# Designing a minibinder against ParM

A lone phenylalanine, the only aromatic residue at this site on the chromosome segregation protein ParM, sits on a helix among aliphatic and charged neighbors. The binder is a three-helix protein of 68 residues. All structures and binding effects described here are computed, and none has been measured.

Target sequence: MNKKNRLSKNQKDALFILALLESKNKTNPVAVTKVRSMVESTRAGVLDPSNFRKGIHMLASRGLIEVGRYKDLSLAMKLTSLGRHDAAKIYRERTGEQLDIKNTEDEQITIFDNKEGLHHDI

Starting binder: SEEEFEEEMLRDMAELEPPENFEALRAEFRAAREAARASGDPYSPDAKRMYRLLAKFVRAYLEKHPDQ

This is the structural model for those sequences.
């Protein structure tokens, strides 16, 4: 439990990028390769694609993201409600600023944000 | 295919800002990145400055590539 809760620098950077994209109304899944390129911009080199993908799948196994594929079979991902909460915390830790995202509180929003067939007005 | 996303982001920023602002932001980002690497601390003041500038560059990118 304790060791499985640690996030690598790459995983934290990926969550940071996903939260930033969502704060700018990018609500569709995002290509894993695009997120990797954005993380690479914070480094003086390239990231190994296999190691980065492994970290992404671990985020998914922890329930922080959902992973899927586009029509061309390339990987895409998006935050879950749990991942969005963690990503907002990481954004604040990394920038010292609050991120403007929809799920900054865990009141009733998480119940209705992801439920199909329910109206968010209720 | 795009070879370096950093170059694309900086190019996109240059199209959205006057050239003098672009050069200043580029220099500031690269200096903050180098200082953050030297410290090794992703929570240092220099690292925070780098991540705030990255957020600016991502905004410019999204404005140029709204379907990305």
């Amino acid at each position: 439990m304790n060791k499985k809760n640690r996030l690598s620098k790459n995983q934290k950077d990926a969550l940071f990028i996903l939260a930033l994209l969502e704060s700018k109304n990018k609500t569709n899944p995002v290509a894993v390769t695009k997120v990797r390129s954005m993380v690479e911009s914070t480094r003086a080199g390239v990231l190994d694609p296999s190691n980065f993908r492994k970290g992404i799948h671990m985020l998914a196994s922890r329930g922080l993201i959902e992973v899927g594929r586009y029509k061309d079979l390339s990987l895409a991902m998006k935050l879950t409600s749990l991942g969005r909460h963690d990503a907002a915390k990481i954004y604040r830790e990394r920038t010292g600023e609050q991120l403007d995202i929809k799920n900054t509180e865990d009141e009733q929003i998480t119940i209705f944000d992801n439920k199909e067939g329910l109206h968010h007005d209720i | 295919s795009e070879e370096e996303f950093e170059e694309e982001m900086l190019r996109d920023m240059a199209e959205l800002e006057p050239p003098e602002n672009f050069e200043a932001l580029r220099a500031e980002f690269r200096a903050a990145r180098e200082a953050a690497r030297a410290s090794g601390d992703p929570y240092s003041p220099d690292a925070k400055r780098m991540y705030r500038l990255l957020a600016k560059f991502v905004r410019a990118y999204l404005e140029k590539h709204p379907d990305q």

Each round mutates the template, meaning the best binder so far, and is judged against it.

## Polar contacts of helices 2 and 3

Q: In round 1, binder E6 grazes target S41, R33 hydrogen-bonds to the S41 backbone and lies against T42 and R43, and K48 meets R94 and T95. What does E6N+R33E+K48M do?

A: Predicted binding is greatly reduced, so the template stays. No reliable pose emerges. Glutamate cannot donate R33's hydrogen bond, a possible cause, though the mutations cannot be separated.

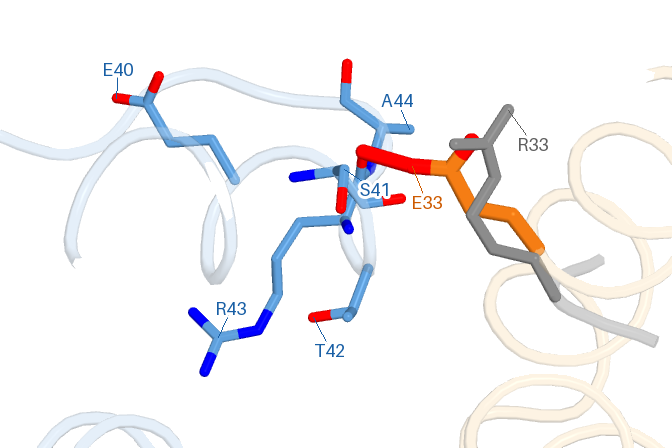
R33E near target S41, T42 and R43, with the old side chain gray, the new one orange and target residues blue. Throughout, dashed lines are the polar contacts of just the one model drawn; only those that persist from model to model count as bonds in the text.

Q: Round 2 tries F29A+Y51Q+Q68E. Binder Y51 rests on target F16 and hydrogen-bonds to D13 and R94, while F29 brushes S41 and Q68 brushes K26 and K34. What follows?

A: The set is predicted to weaken binding sharply and is dropped. The binder's placement becomes uncertain. Y51 had the most contacts to lose, making it the main suspect.

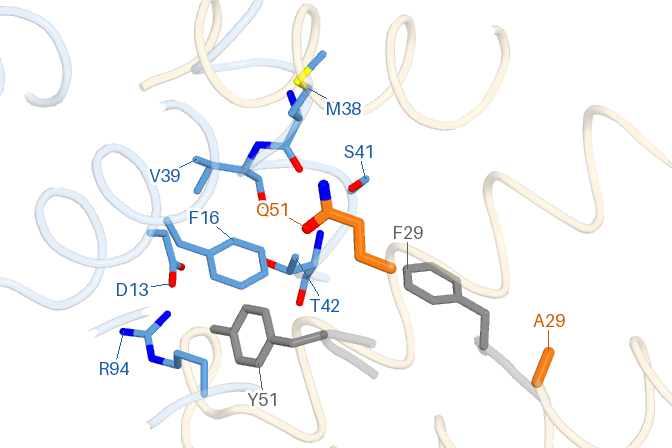
Y51Q and F29A, laid onto the template's pose, near target F16, S41 and R94.

Q: Round 3 is P42Q+Y51F+R52E. Binder P42 grazes target R94, Y51 bonds to D13 and R94, and R52 bonds to the T95 backbone beside E97. How does it fare?

A: Predicted binding is again far lower, with no dependable pose, and the template stands. Phenylalanine lacks the hydrogen-bonding hydroxyl, and E52 could repel target E97. Either might contribute.

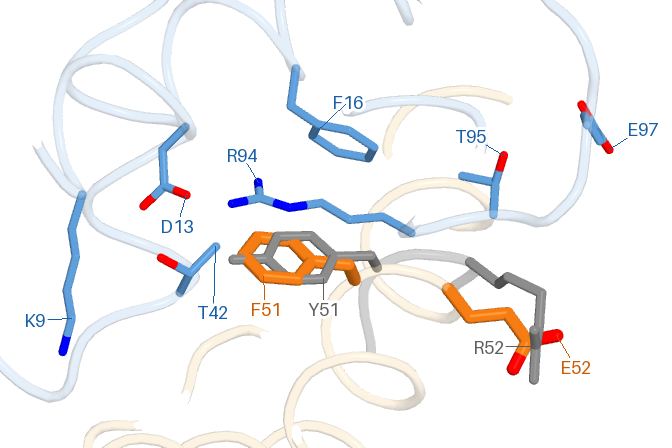
Y51F and R52E near target D13, F16, R94, T95 and E97.

## The surface around target L20

Q: Binder L54 only skims target F16, I17, M38, S41 and T42, while E2 and N21 make no lasting contact. What comes of E2R+N21V+L54F in round 4?

A: Predicted binding is improved, and this becomes the template. F54 packs against target I17, L20, M38 and T42, R2 reaches E40, S41 and A44, and V21 stays clear. Binder E6 gains a hydrogen bond to S41, while Y51 and Y43 lose theirs to D13 and K12. The larger ring plausibly fills a hydrophobic hollow, but this round cannot assign credit.

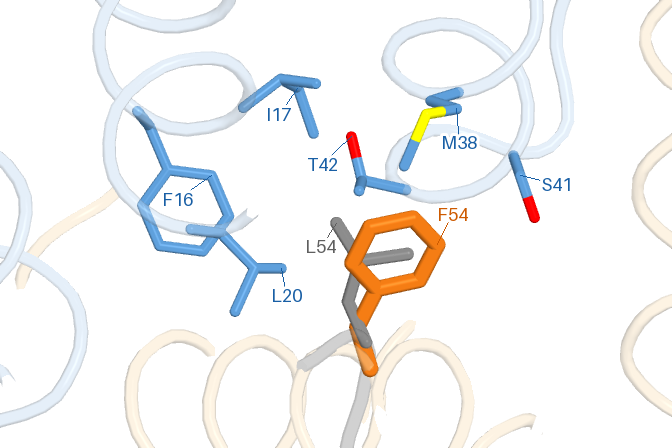
L54F among target I17, L20, M38 and T42.

Q: Binder A55, in helix 3, sits against target L20. What does A55G do in round 5?

A: It is predicted to strengthen binding and is kept. G55 only brushes target L20 and K24, but binder F5 and F54 gain contact with S41. Glycine usually destabilizes helices, yet removing the methyl may let this one settle more favorably.

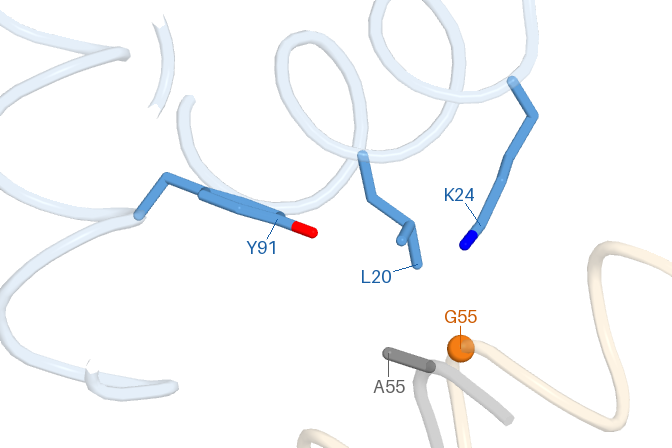
A55G near target L20 and K24.

Q: Round 6 combines Y43K+Y51S+F54W. Binder Y43 touches target E93, Y51 meets F16, T42 and R94, and F54 lies between L20 and M38. What happens?

A: A large loss of binding is predicted, and the set is discarded. No trustworthy pose remains. Serine cannot span tyrosine's contacts and tryptophan may be too bulky, though neither is tested alone.

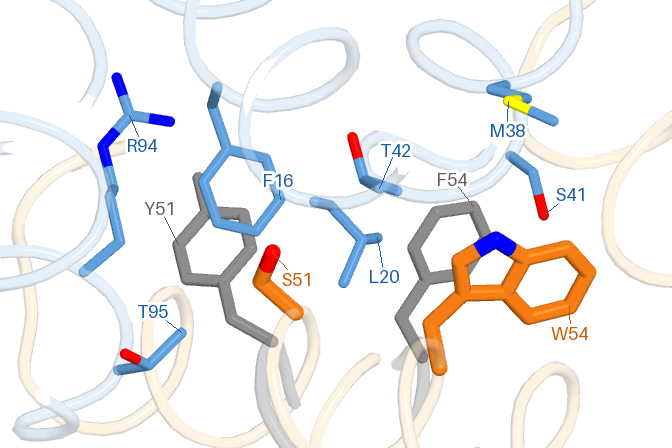
F54W and Y51S, laid onto the template's pose, near target F16, L20, M38 and R94.

Q: Binder R59, in helix 3, lies against target K24, positive beside positive. What does round 7's R59E achieve?

A: Predicted binding is essentially unchanged, so R59 stays. E59 does form a salt bridge with K24, but water may screen such a pair enough that it adds little.

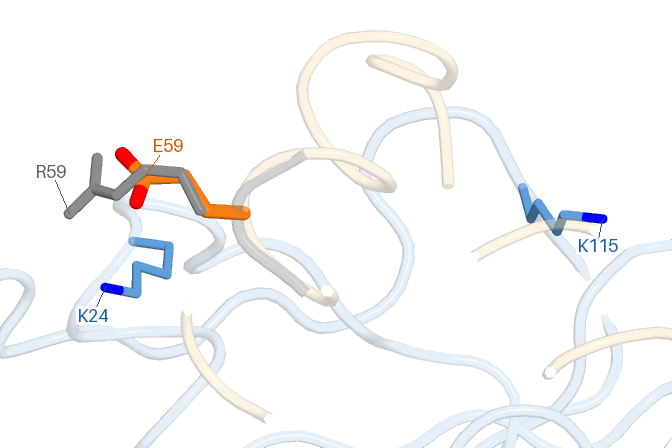
R59E with target K24 and K115.

Q: Binder F54 contacts target I17, L20, M38, S41 and T42. What is the effect of F54L alone in round 8?

A: Predicted binding is reduced, and F54 is retained. Leucine packs only against target L20, and binder E6 loses its bond to S41. This isolates position 54 and suggests that phenylalanine's broader surface is needed to reach both target helices.

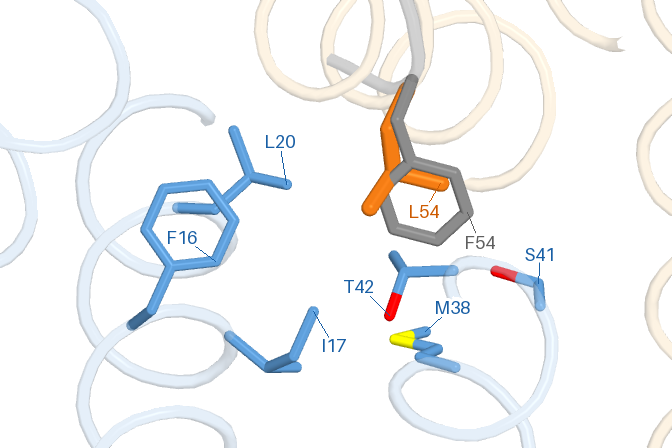
F54L among target I17, L20, M38 and T42.

## Helices 1 and 2 and the loop before helix 3

Q: Binder R2, in helix 1, rests on target E40. How does R2Y compare in round 9?

A: Predicted binding holds about level, and R2 remains. Y2 spreads over target E40, S41 and A44 through V46, bonding to the A44 backbone, while binder F5 loses S41. Extra contact at this edge apparently brings no net benefit.

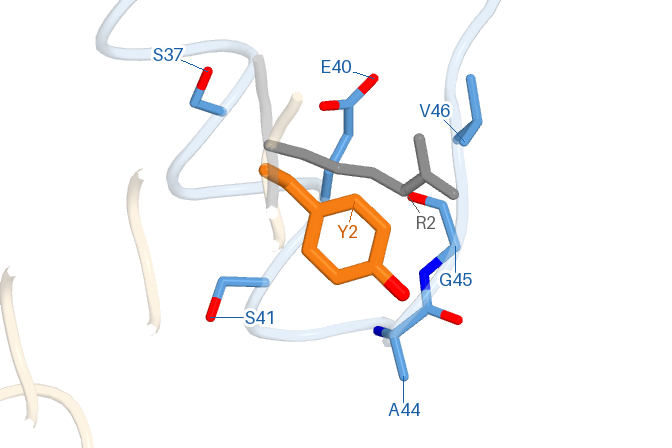
R2Y near target E40, S41, A44, G45 and V46.

Q: Round 10 makes F29Y+R33A+F54L. Binder F29 grazes target S41, R33 bonds to its backbone and touches T42 and A44, and F54 spans the hydrophobic hollow. What results?

A: The trio is predicted to weaken binding greatly and is set aside. Y29 still grazes S41, A33 loses steady contact, and L54 holds only L20. The drop exceeds that of F54L alone, so losing R33 probably adds to it, although F29Y may too.

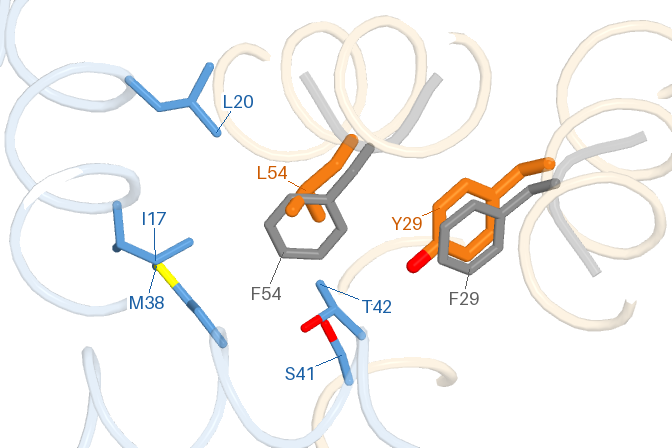
F54L and F29Y near target L20, M38, S41 and T42.

Q: Binder L10, in helix 1, has no persistent target contact. What does L10Y do in round 11?

A: Predicted binding is improved, and Y10 joins the template. It makes no steady contact either. Elsewhere, binder L62 gains target K26 and P42 loses R94. These contacts do not explain the gain, which might arise within the binder's fold.

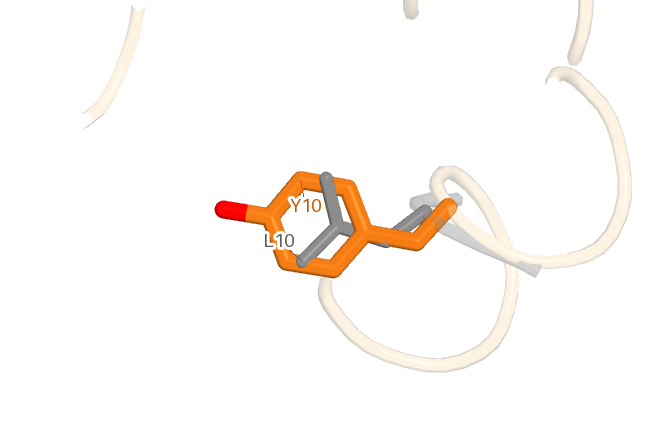
L10Y, with no target residue close enough to draw.

Q: Binder P42, in the loop, now lacks any stable contact. What about P42V in round 12?

A: Predicted binding is much the same, so proline stays. V42 touches target R94 and binder K48 meets T95, but these peripheral contacts may bury too little surface to matter.

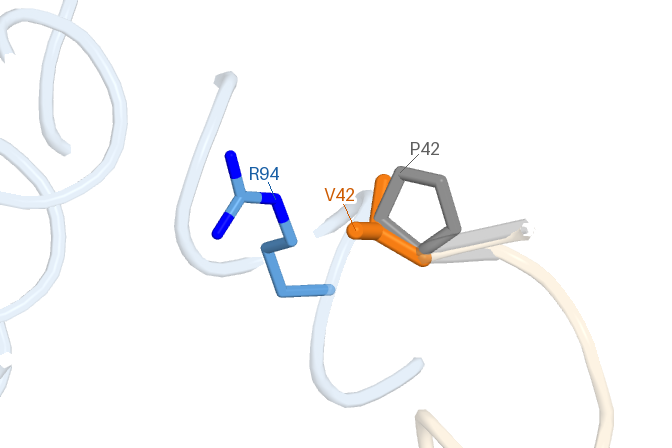
P42V beside target R94.

## Helix 3 and the N-terminus

Q: Binder R59 still leans on target K24. What does R59E do on the current template in round 13?

A: Once more, predicted binding is about unchanged and the mutation is left out. The K24 salt bridge forms, and binder Y43 bonds to target E93. The charge at position 59 seems to matter little.

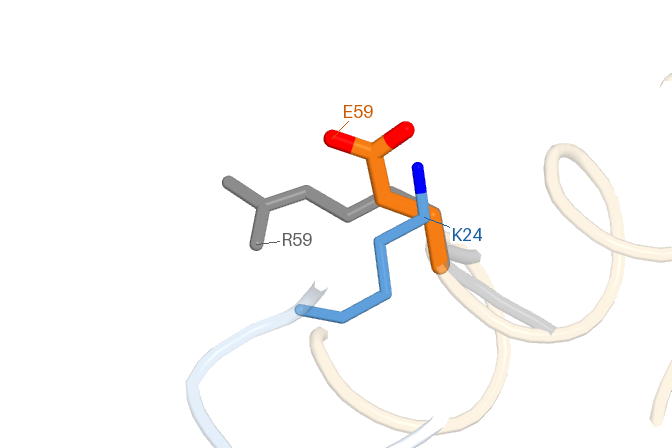
R59E beside target K24.

Q: Round 14 tries M50L+Y51D+F54M. Binder M50, Y51 and F54 all touch target T42, with Y51 also on F16 and R94, and F54 on I17, L20 and M38. What is the outcome?

A: Predicted binding falls steeply, leaving the template in place. The complex has no convincing pose. Removing both rings probably empties the center of the interface, though no single mutation can be blamed.

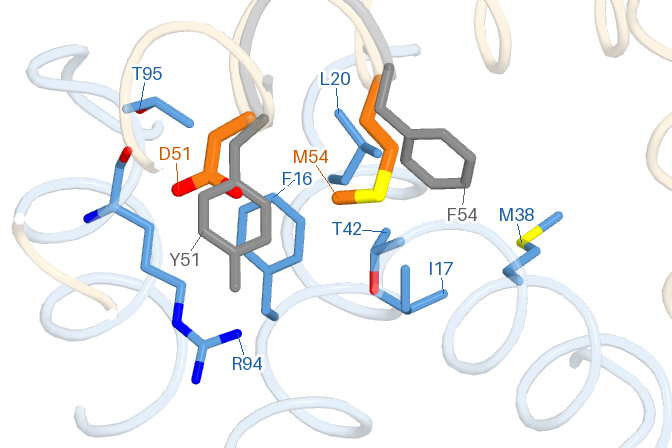
F54M and Y51D, laid onto the template's pose, near target F16, L20, T42 and R94.

Q: Binder S1, at the chain's tip, just reaches target S37. What does S1G do in round 15?

A: Predicted binding hardly moves, and serine is kept. G1 brushes target S37 and E40, as loosely as one would expect of a flexible end.

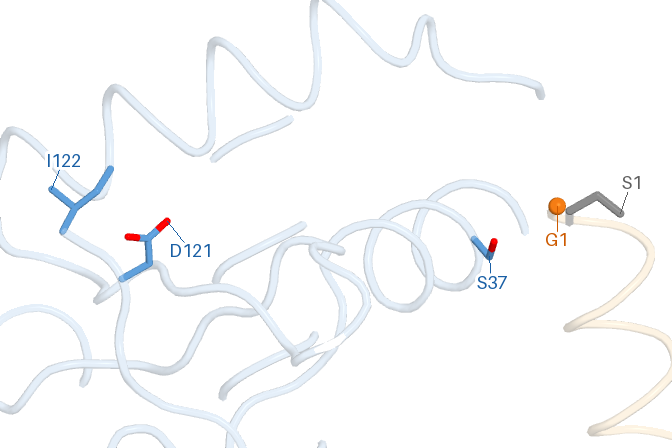
S1G near target S37, D121 and I122.

Q: Binder K56, in helix 3, makes no regular target contact. How does K56I fare in round 16?

A: Predicted binding is effectively unchanged, so K56 stays. I56 also misses the target, presumably leaving its hydrophobic surface unused.

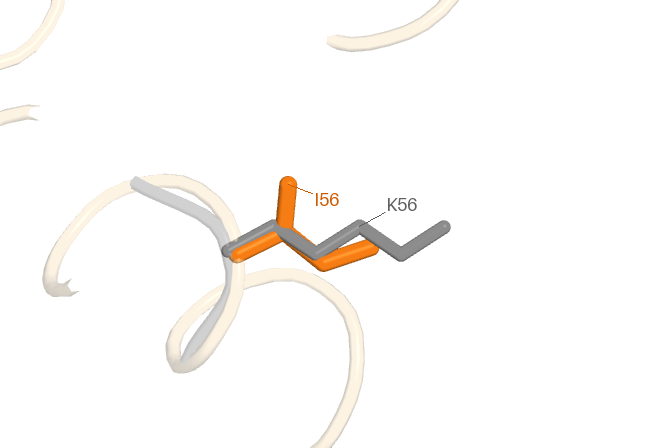
K56I, with no target residue near enough to draw.

## The whole interface

The best design is the round 11 template, E2R+L10Y+N21V+L54F+A55G. It has a confidently modelled interface, and its predicted binding is greatly improved over the start.

Its sequence: SREEFEEEMYRDMAELEPPEVFEALRAEFRAAREAARASGDPYSPDAKRMYRLFGKFVRAYLEKHPDQ

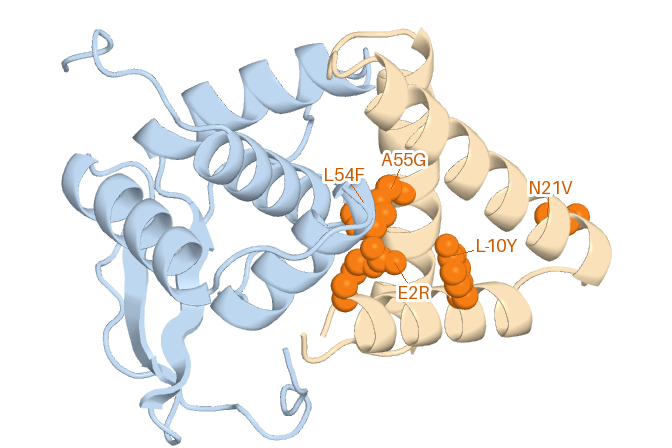
The final complex, with the target pale blue, the binder pale orange and side chains that differ from the start as orange spheres.

The predictions favor a helix 3 anchored by two aromatic residues. Binder F54 covers target I17, L20, M38, S41 and T42, where leucine falls short. Binder Y51 lies on target F16 and hydrogen-bonds to R94. Every variant replacing it loses its pose, though each carries other mutations too. Glycine is preferred to alanine at position 55, beside target L20, and tyrosine to leucine at position 10, away from the target.

Around this center, binder V58 and L62 supply aliphatic contact with target L20 and L21, while F5 and Y61 meet K34 and M38. Binder R33 and R52 hydrogen-bond to the target backbone at S41 and T95, and the combined mutations argue tentatively for keeping both arginines.

The predictions therefore favor preserving these rings and backbone bonds, and avoiding their replacement with small or acidic residues. They offer little reward for added edge contacts at binder positions 2 and 42, or for a salt bridge to target K24.